# Nanobody variants against a wall-associated receptor kinase galacturonan-binding domain-containing protein

The target was a wall-associated receptor kinase galacturonan-binding domain-containing protein from Pentapetalae, possibly just one domain of it.

Target sequence: MGGIPVHTVLIANTCVNGCVISNIHVACGKFSSVLLIDPTKFKRLEYNDCLVNGGRPLANGAVISFKYVNSFRYDLSVSKVVCD

Starting nanobody (VHH): QVQLVESGGGLVQAGGSLRLSCAASGNISDLYVVGWYRQTPGSQRELVATILARNGNFAGNTNYVDSVKGRFTISGDNAKNTVYLQMSSLKPEDTAVYYCNLHSFYRSSLTVDEYWGQGTQVTVSS

Predicted structure:
Amino acid sequence: MGGIPVHTVLIANTCVNGCVISNIHVACGKFSSVLLIDPTKFKRLEYNDCLVNGGRPLANGAVISFKYVNSFRYDLSVSKVVCD
Amino acid sequence: QVQLVESGGGLVQAGGSLRLSCAASGNISDLYVVGWYRQTPGSQRELVATILARNGNFAGNTNYVDSVKGRFTISGDNAKNTVYLQMSSLKPEDTAVYYCNLHSFYRSSLTVDEYWGQGTQVTVSS
């Protein structure tokens, strides 16, 4: 995007016991993106806390993907999740 | 780099069947997701089905869009490094270009490497 790298993020329910996951939070540091990300998919709540899917459930095997634009490649990792 | 080659598309009558193949080659991580997407002119690509591969094995973690559940089955062949989409009970609305996609996870990060095939046309006549 204008010479700034585009990165792809995938959140996948890889639970081996067939659970549904919800209330997914991601440790995202000082996350920012030149291109606005659909806030129903991914949004920053506060420093180092980003919400996935508005907290809504993600079925086993289902995925959510989005792209962000930043020269920095964030090491995004799941920080909270509820397994049902 | 990863290369994806789709095959198996074609023309089929409604109610018929096709099997799409997605052969993957190159340096792929231990954890990745293969997906089939489809696209009609003027629309965005939409996800059809996904399958997870863990440690070189295709696990039972599959998911389907509601419109194809019970009709389409995604599967993988570890020996051939190939993912299949078995399409049955095909309908004219299944007509689209079908794309194979691979998301390769890098260690503990959710940022993935993304790869696409060139696509294969599926046409279902009424």

The target site combined strand residues, including H7–N13, V26, G61–V63, K67, Y68, S77 and V78, with loop residues T14–V16, A59, N60 and R73–L76. Numbering is sequential along each chain and follows no antibody scheme.

All structures and binding effects here were computed, and none was measured in a laboratory. Each variant was made from the current lead, initially the starting nanobody, and compared with it.

## 1. S109Y

The S109Y variant's predicted affinity was far lower than the starting design's. In CDR3, S109 had only grazed target Y74, D75 and L76. Tyrosine instead lay against target C15, I21, V78 and V81, with a backbone hydrogen bond to A12. The nanobody shifted, gaining some contacts but losing those from its T50, L52 and N61 to target G61, T14 and C15. The ring apparently found a hydrophobic patch at the expense of the original arrangement.

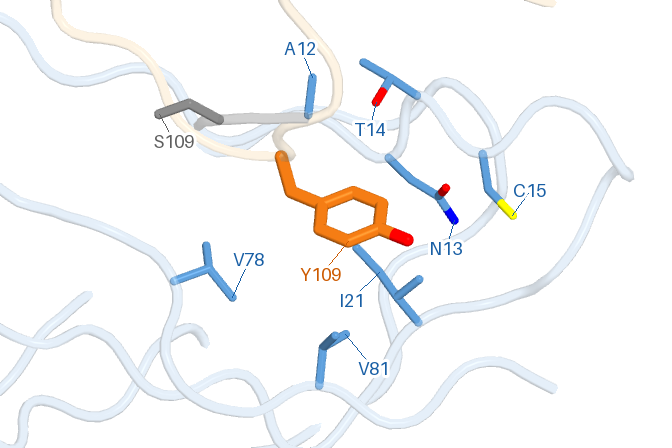
S109Y with target A12, C15, I21, V78 and V81, the old binder laid onto the new pose (old side chain gray, new orange, target blue). The close-ups each come from a single predicted structure, whose polar contacts are dashed; the text counts only contacts that most of the models share.

## 2. T111R

With T111R, the binder was predicted to hold the target far less tightly. T111 in CDR3 had hydrogen-bonded to target Y68, R73 and the Y74 backbone, and rested against R73. The variant could not be placed reliably. A long, positive side chain probably fitted poorly beside the target's own arginine.

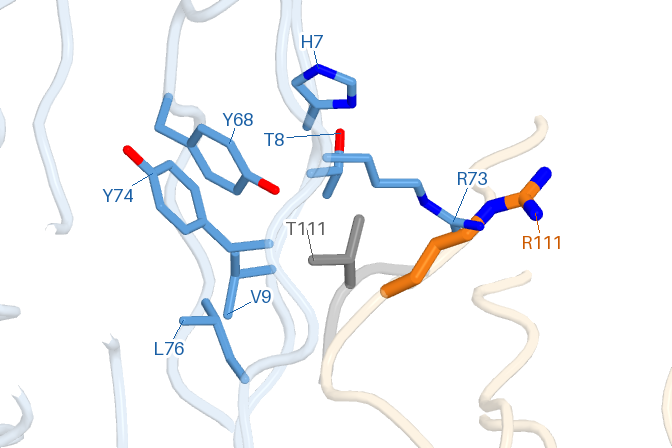
T111R laid onto the earlier pose, with target Y68, R73 and Y74.

## 3. L52I

In terms of predicted binding, L52I was an improvement, and it became the current lead. Leucine and isoleucine both sat against target T14 from this CDR2 position, so the contacts did not explain the gain. Isoleucine branches closer to the backbone and may have fitted more snugly.

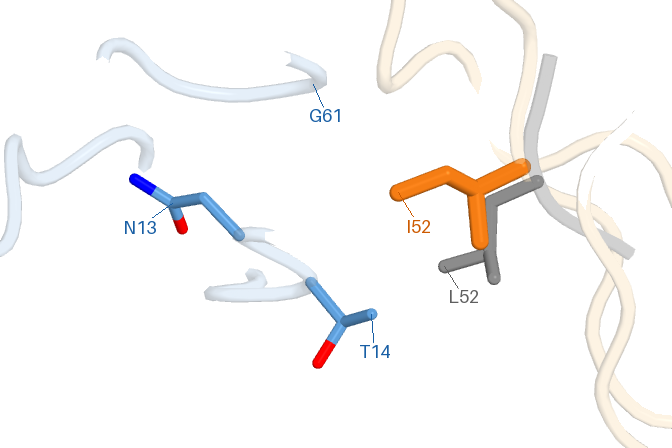
L52I with target N13, T14 and G61.

## 4. H103F+L110P

Against the target, H103F+L110P was predicted to perform far worse than the current lead. In CDR3, F103 kept histidine's contact with target L10 and added T8, while binder E114 lost its contact with T8. Binder R54 gained a hydrogen bond to target T14.

L110 had formed backbone hydrogen bonds with target L10 and L76 and nestled among V26, L76, S77 and V78. Proline kept only the bond to L10 and touched V9 and L76. Its missing backbone NH and shorter reach made it the likelier cause, though neither mutation was isolated.

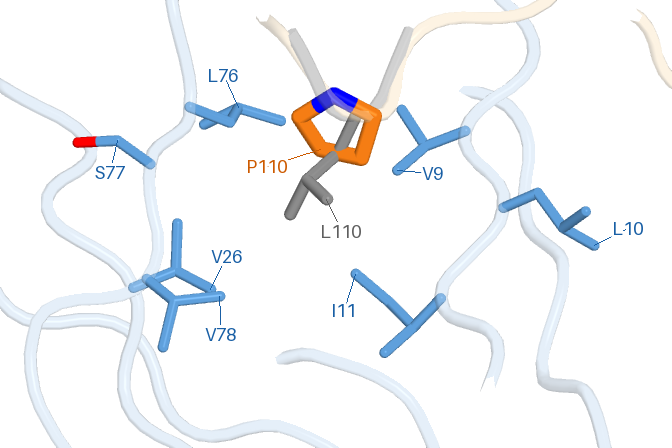
L110P with target V9, L10, V26, L76, S77 and V78.

## 5. L110R

Much weaker binding was computed for L110R. No dependable pose emerged to replace leucine's fit among target V26, L76, S77 and V78. Arginine could in principle make the same backbone bonds, which suggested that the side chain mattered too: a charge is costly to bury in a largely nonpolar pocket.

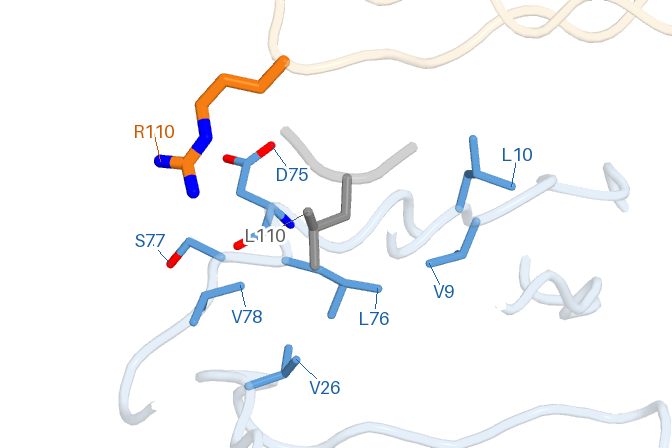
L110R laid onto the earlier pose, with target V26, L76, S77 and V78.

## 6. V33G+H103L

Relative to the current lead, V33G+H103L made the predicted interaction much weaker. V33 in CDR1 and H103 in CDR3 had both leaned on target L10, and the variant's placement was uncertain. Losing the valine side chain and the histidine ring may have left L10 poorly covered, but their shares could not be separated.

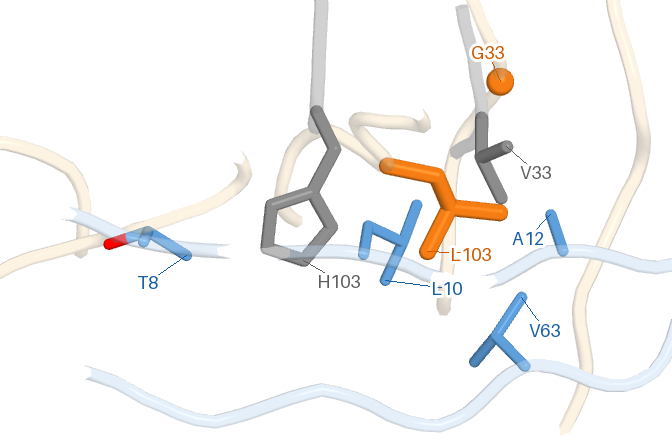
V33G+H103L laid onto the earlier pose, with target T8, L10, A12 and V63.

## 7. T50W+H103R

The T50W+H103R variant's computed affinity was far below the current lead's. T50 in CDR2 had hydrogen-bonded to the target G61 backbone and touched V63, while H103 had met target L10. The modelled complex was too uncertain to interpret. Tryptophan may have crowded a threonine-sized space, arginine may have suited the hydrophobic L10 poorly, or both.

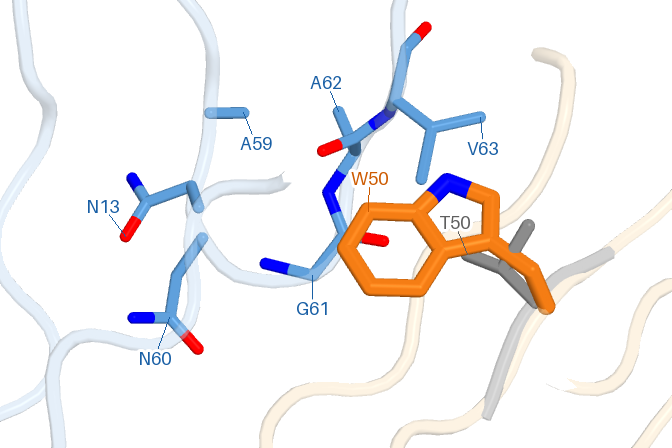
T50W laid onto the earlier pose, with target N60, G61, A62 and V63.

## 8. F105E+S109F

With F105E+S109F, the binder was expected to bind much less tightly. In CDR3, glutamate gave up F105's contact with target L10 and found no lasting partner. Where S109 had brushed target L76, phenylalanine met N13, C15, I21 and V81 and made a backbone bond to A12.

The nanobody moved much as it had with S109Y, losing the hydrogen bonds from its T50 and N61 to target G61, C15 and N60. That resemblance implicated the ring at 109, although F105E may have contributed.

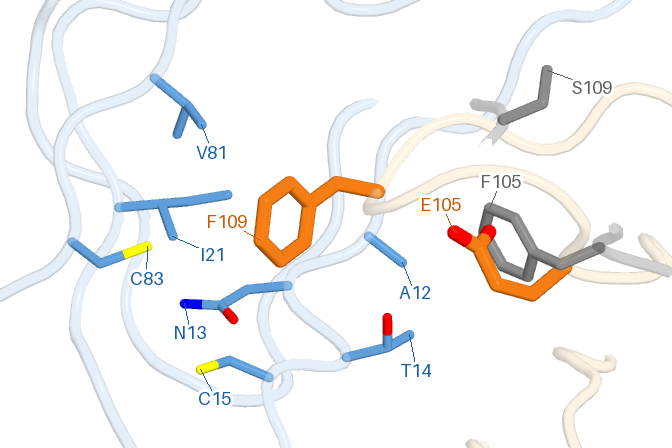
F105E+S109F with target A12, N13, C15, I21 and V81, the old binder laid onto the new pose.

## 9. Y32R+L110G

For predicted binding, Y32R+L110G was a large step backward. Y32 in CDR1 had made no persistent target contact, whereas L110 had filled the pocket by target V26 and V78. No credible pose was found. Glycine would empty that pocket and loosen CDR3, a plausible explanation, though an effect of Y32R could not be excluded.

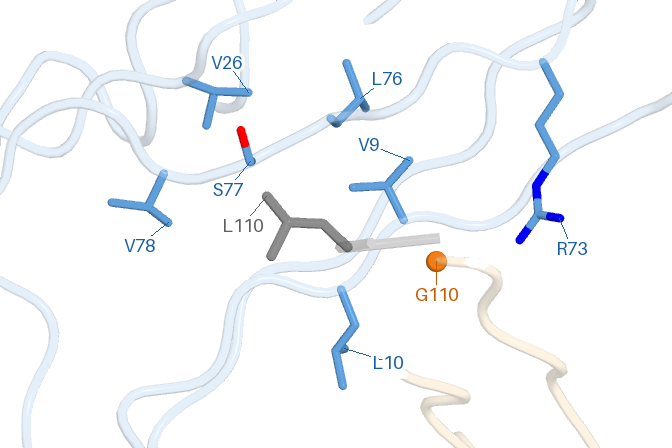
L110G laid onto the earlier pose, with target V26, L76, S77 and V78.

## 10. Y106F

The Y106F variant performed worse against the target than the current lead in the predictions. Y106 in CDR3 had rested against target R73. Phenylalanine hardly reached it, and binder T111 also stopped packing against that arginine. The tyrosine hydroxyl may have helped hold R73 in position, although no hydrogen bond was identified.

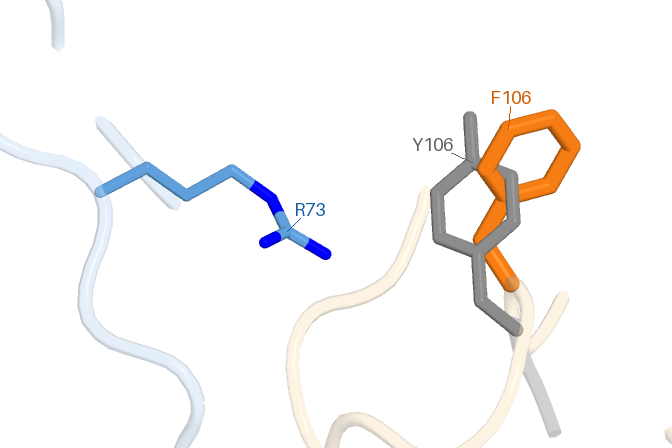
Y106F with target R73.

## 11. V33I+L110I

For V33I+L110I, the computed result was far weaker binding. V33 had touched target L10, and L110 had occupied the pocket by target V26 and V78. Both replacements were conservative, yet the variant had no trustworthy pose. An extra carbon at 33 or different branching at 110 may have been enough, suggesting that shape mattered as well as hydrophobicity.

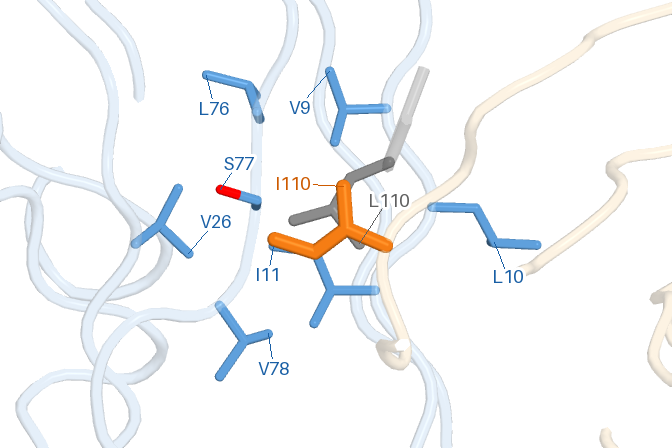
L110I with target L10, V26, L76, S77 and V78.

## 12. E114W

Compared with the current lead, E114W greatly weakened the predicted interaction. E114 in CDR3 had formed a salt bridge with target K67 and lain against T8. The variant could not be docked with confidence. Tryptophan removed the negative charge and added bulk, and either change could have unsettled this polar contact.

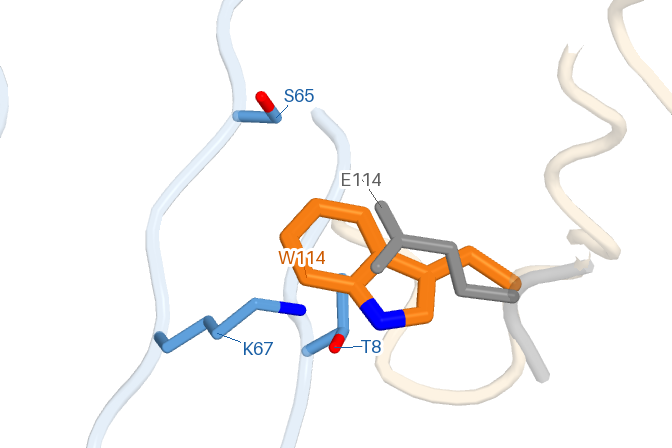
E114W laid onto the earlier pose, with target T8, S65 and K67.

## 13. H103W+E114R

The predicted affinity of H103W+E114R fell far short of the current lead's. H103 had contacted target L10 and E114 had paired with target K67, but the new side chains could not be located reliably. Arginine would face K67 with a like charge, and tryptophan might be too large beside L10. Neither explanation was tested alone.

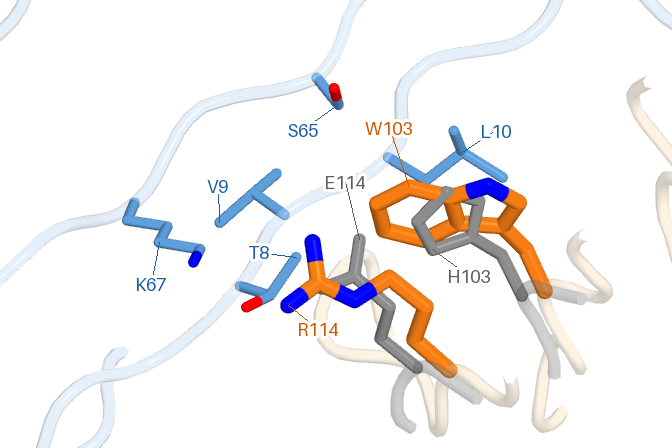
H103W+E114R with target T8, L10 and K67.

## 14. T50K+T111S

With T50K+T111S, the modelled binder bound far less tightly. T50 had engaged target G61 and V63, and T111 had sat against target R73. The variant's pose was unresolved. Lysine brought length and charge to a close contact, while serine removed threonine's methyl group. Either could have been responsible.

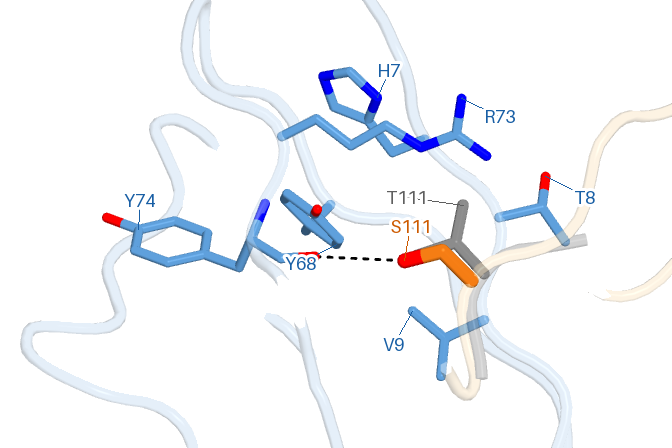
T111S laid onto the earlier pose, with target Y68, R73 and Y74.

## 15. T50Y

In predicted binding, T50Y was a major setback. Like threonine, tyrosine hydrogen-bonded to the target G61 backbone and touched V63. The losses fell on two binder framework residues: N61 lost its bond to the target C15 backbone, and N63 lost its bond to target N60 and its contact with G61. The larger ring probably held these neighbors away, consistent with the results for variants carrying tryptophan or lysine here.

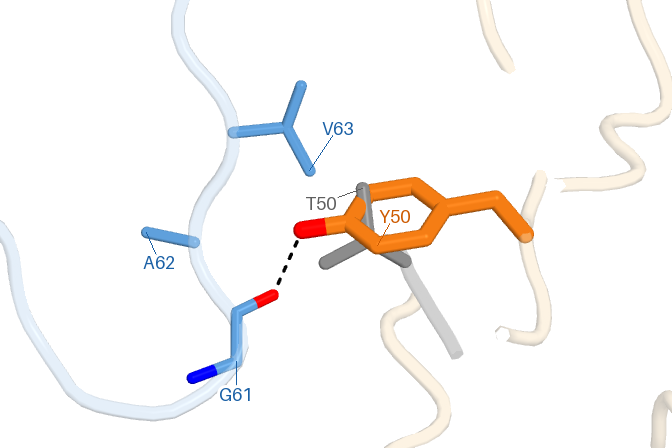
T50Y with target G61, A62 and V63.

## 16. H103F+S108T

Against the target, H103F+S108T was predicted to outperform the current lead, and it took over that role, keeping L52I. F103 covered target T8 as well as L10, and binder E114 gained a hydrogen bond to T8. Also in CDR3, T108 skimmed target L76 and S77, where serine had skimmed only L76.

A nonpolar ring plausibly suited L10 and the methyl group of T8, but neither mutation could be credited alone. The result did suggest that L110P had driven the loss in variant 4.

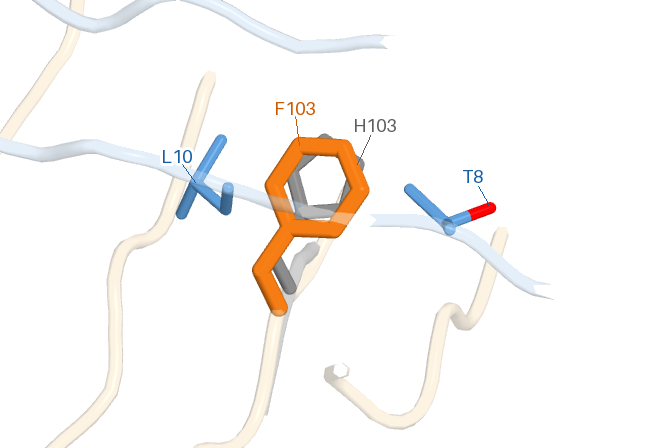
H103F with target T8 and L10.

## 17. F105H

Weaker binding than the current lead's was computed for F105H. Phenylalanine had pressed against target L10, whereas histidine made only glancing contact. Binder R54 gained a hydrogen bond to target T14, which apparently did not compensate. A smaller, more polar ring probably covered the leucine less well, in line with the contact lost to glutamate earlier.

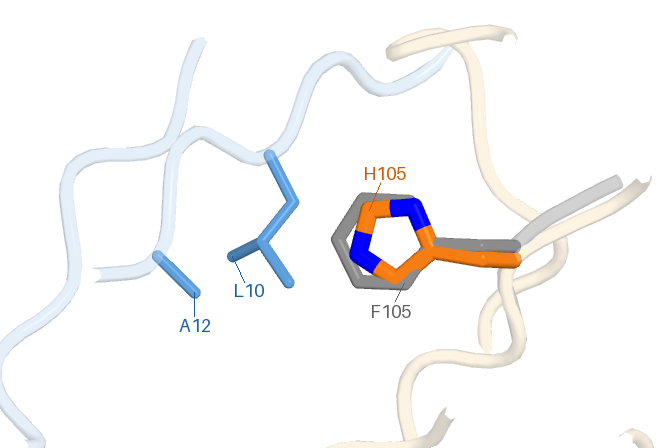
F105H with target L10 and A12.

## 18. I52S+S109N

Relative to the current lead, I52S+S109N left the predicted interaction much weaker. Serine at 52 retained little of isoleucine's contact with target T14. In this lead, S109 touched and hydrogen-bonded to target D75. Asparagine did the same and added bonds to the target Y74 and L76 backbones.

However, binder T111 lost its packing against target Y68 and its bond to Y74, and binder D113 lost a salt bridge with target R73. N109 may have competed with its neighbors, though its effect could not be separated from that of I52S.

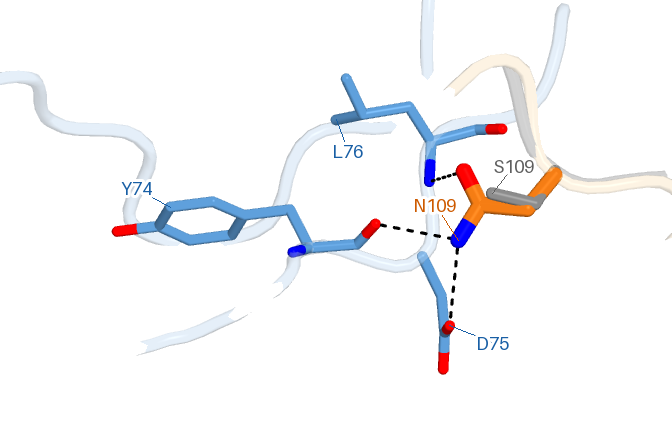
S109N with target Y74, D75 and L76.

## The final design and what the target favored

The best design was variant 16, carrying L52I+H103F+S108T. It had a confidently modelled interface and was predicted to bind far better than the starting nanobody.

Final sequence: QVQLVESGGGLVQAGGSLRLSCAASGNISDLYVVGWYRQTPGSQRELVATIIARNGNFAGNTNYVDSVKGRFTISGDNAKNTVYLQMSSLKPEDTAVYYCNLFSFYRTSLTVDEYWGQGTQVTVSS

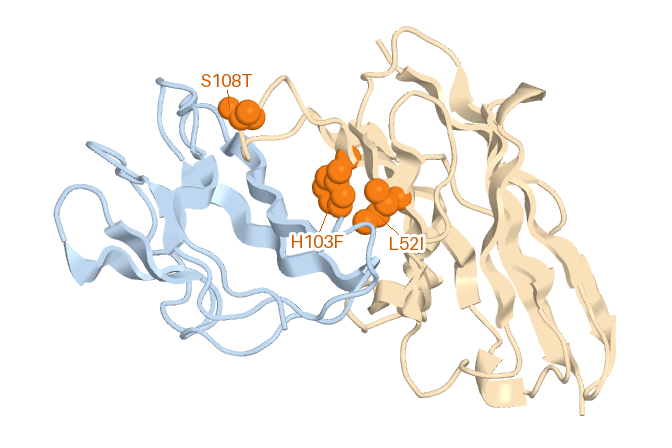
The final complex, with the target pale blue, the binder pale orange and the side chains that differ from the start as orange spheres.

The predictions favored a CDR3 anchored by backbone hydrogen bonds from binder L110 and V112 to target L10, L76 and T8, with leucine at 110 filling the pocket by target V26 and V78. Around target L10, they favored nonpolar cover from binder V33, F103, F105 and V112. Isoleucine at 52 suited target T14.

The polar contacts were best served by small residues at binder positions 50, 109 and 111: threonine by target G61, serine by D75, and threonine by Y68 and R73. Binder N61 and N63 hydrogen-bonded around target C15 and N60, the acidic D113 and E114 paired with target R73 and K67, and tyrosine was preferred to phenylalanine at 106.

The predictions argued against bulk at 50, aromatic rings at 109, replacing L110, arginine at 111, polar side chains at 105 and loss of the acid at 114, though some of this evidence came from paired mutations. They favored modest changes that kept the pose and the neighboring contacts intact.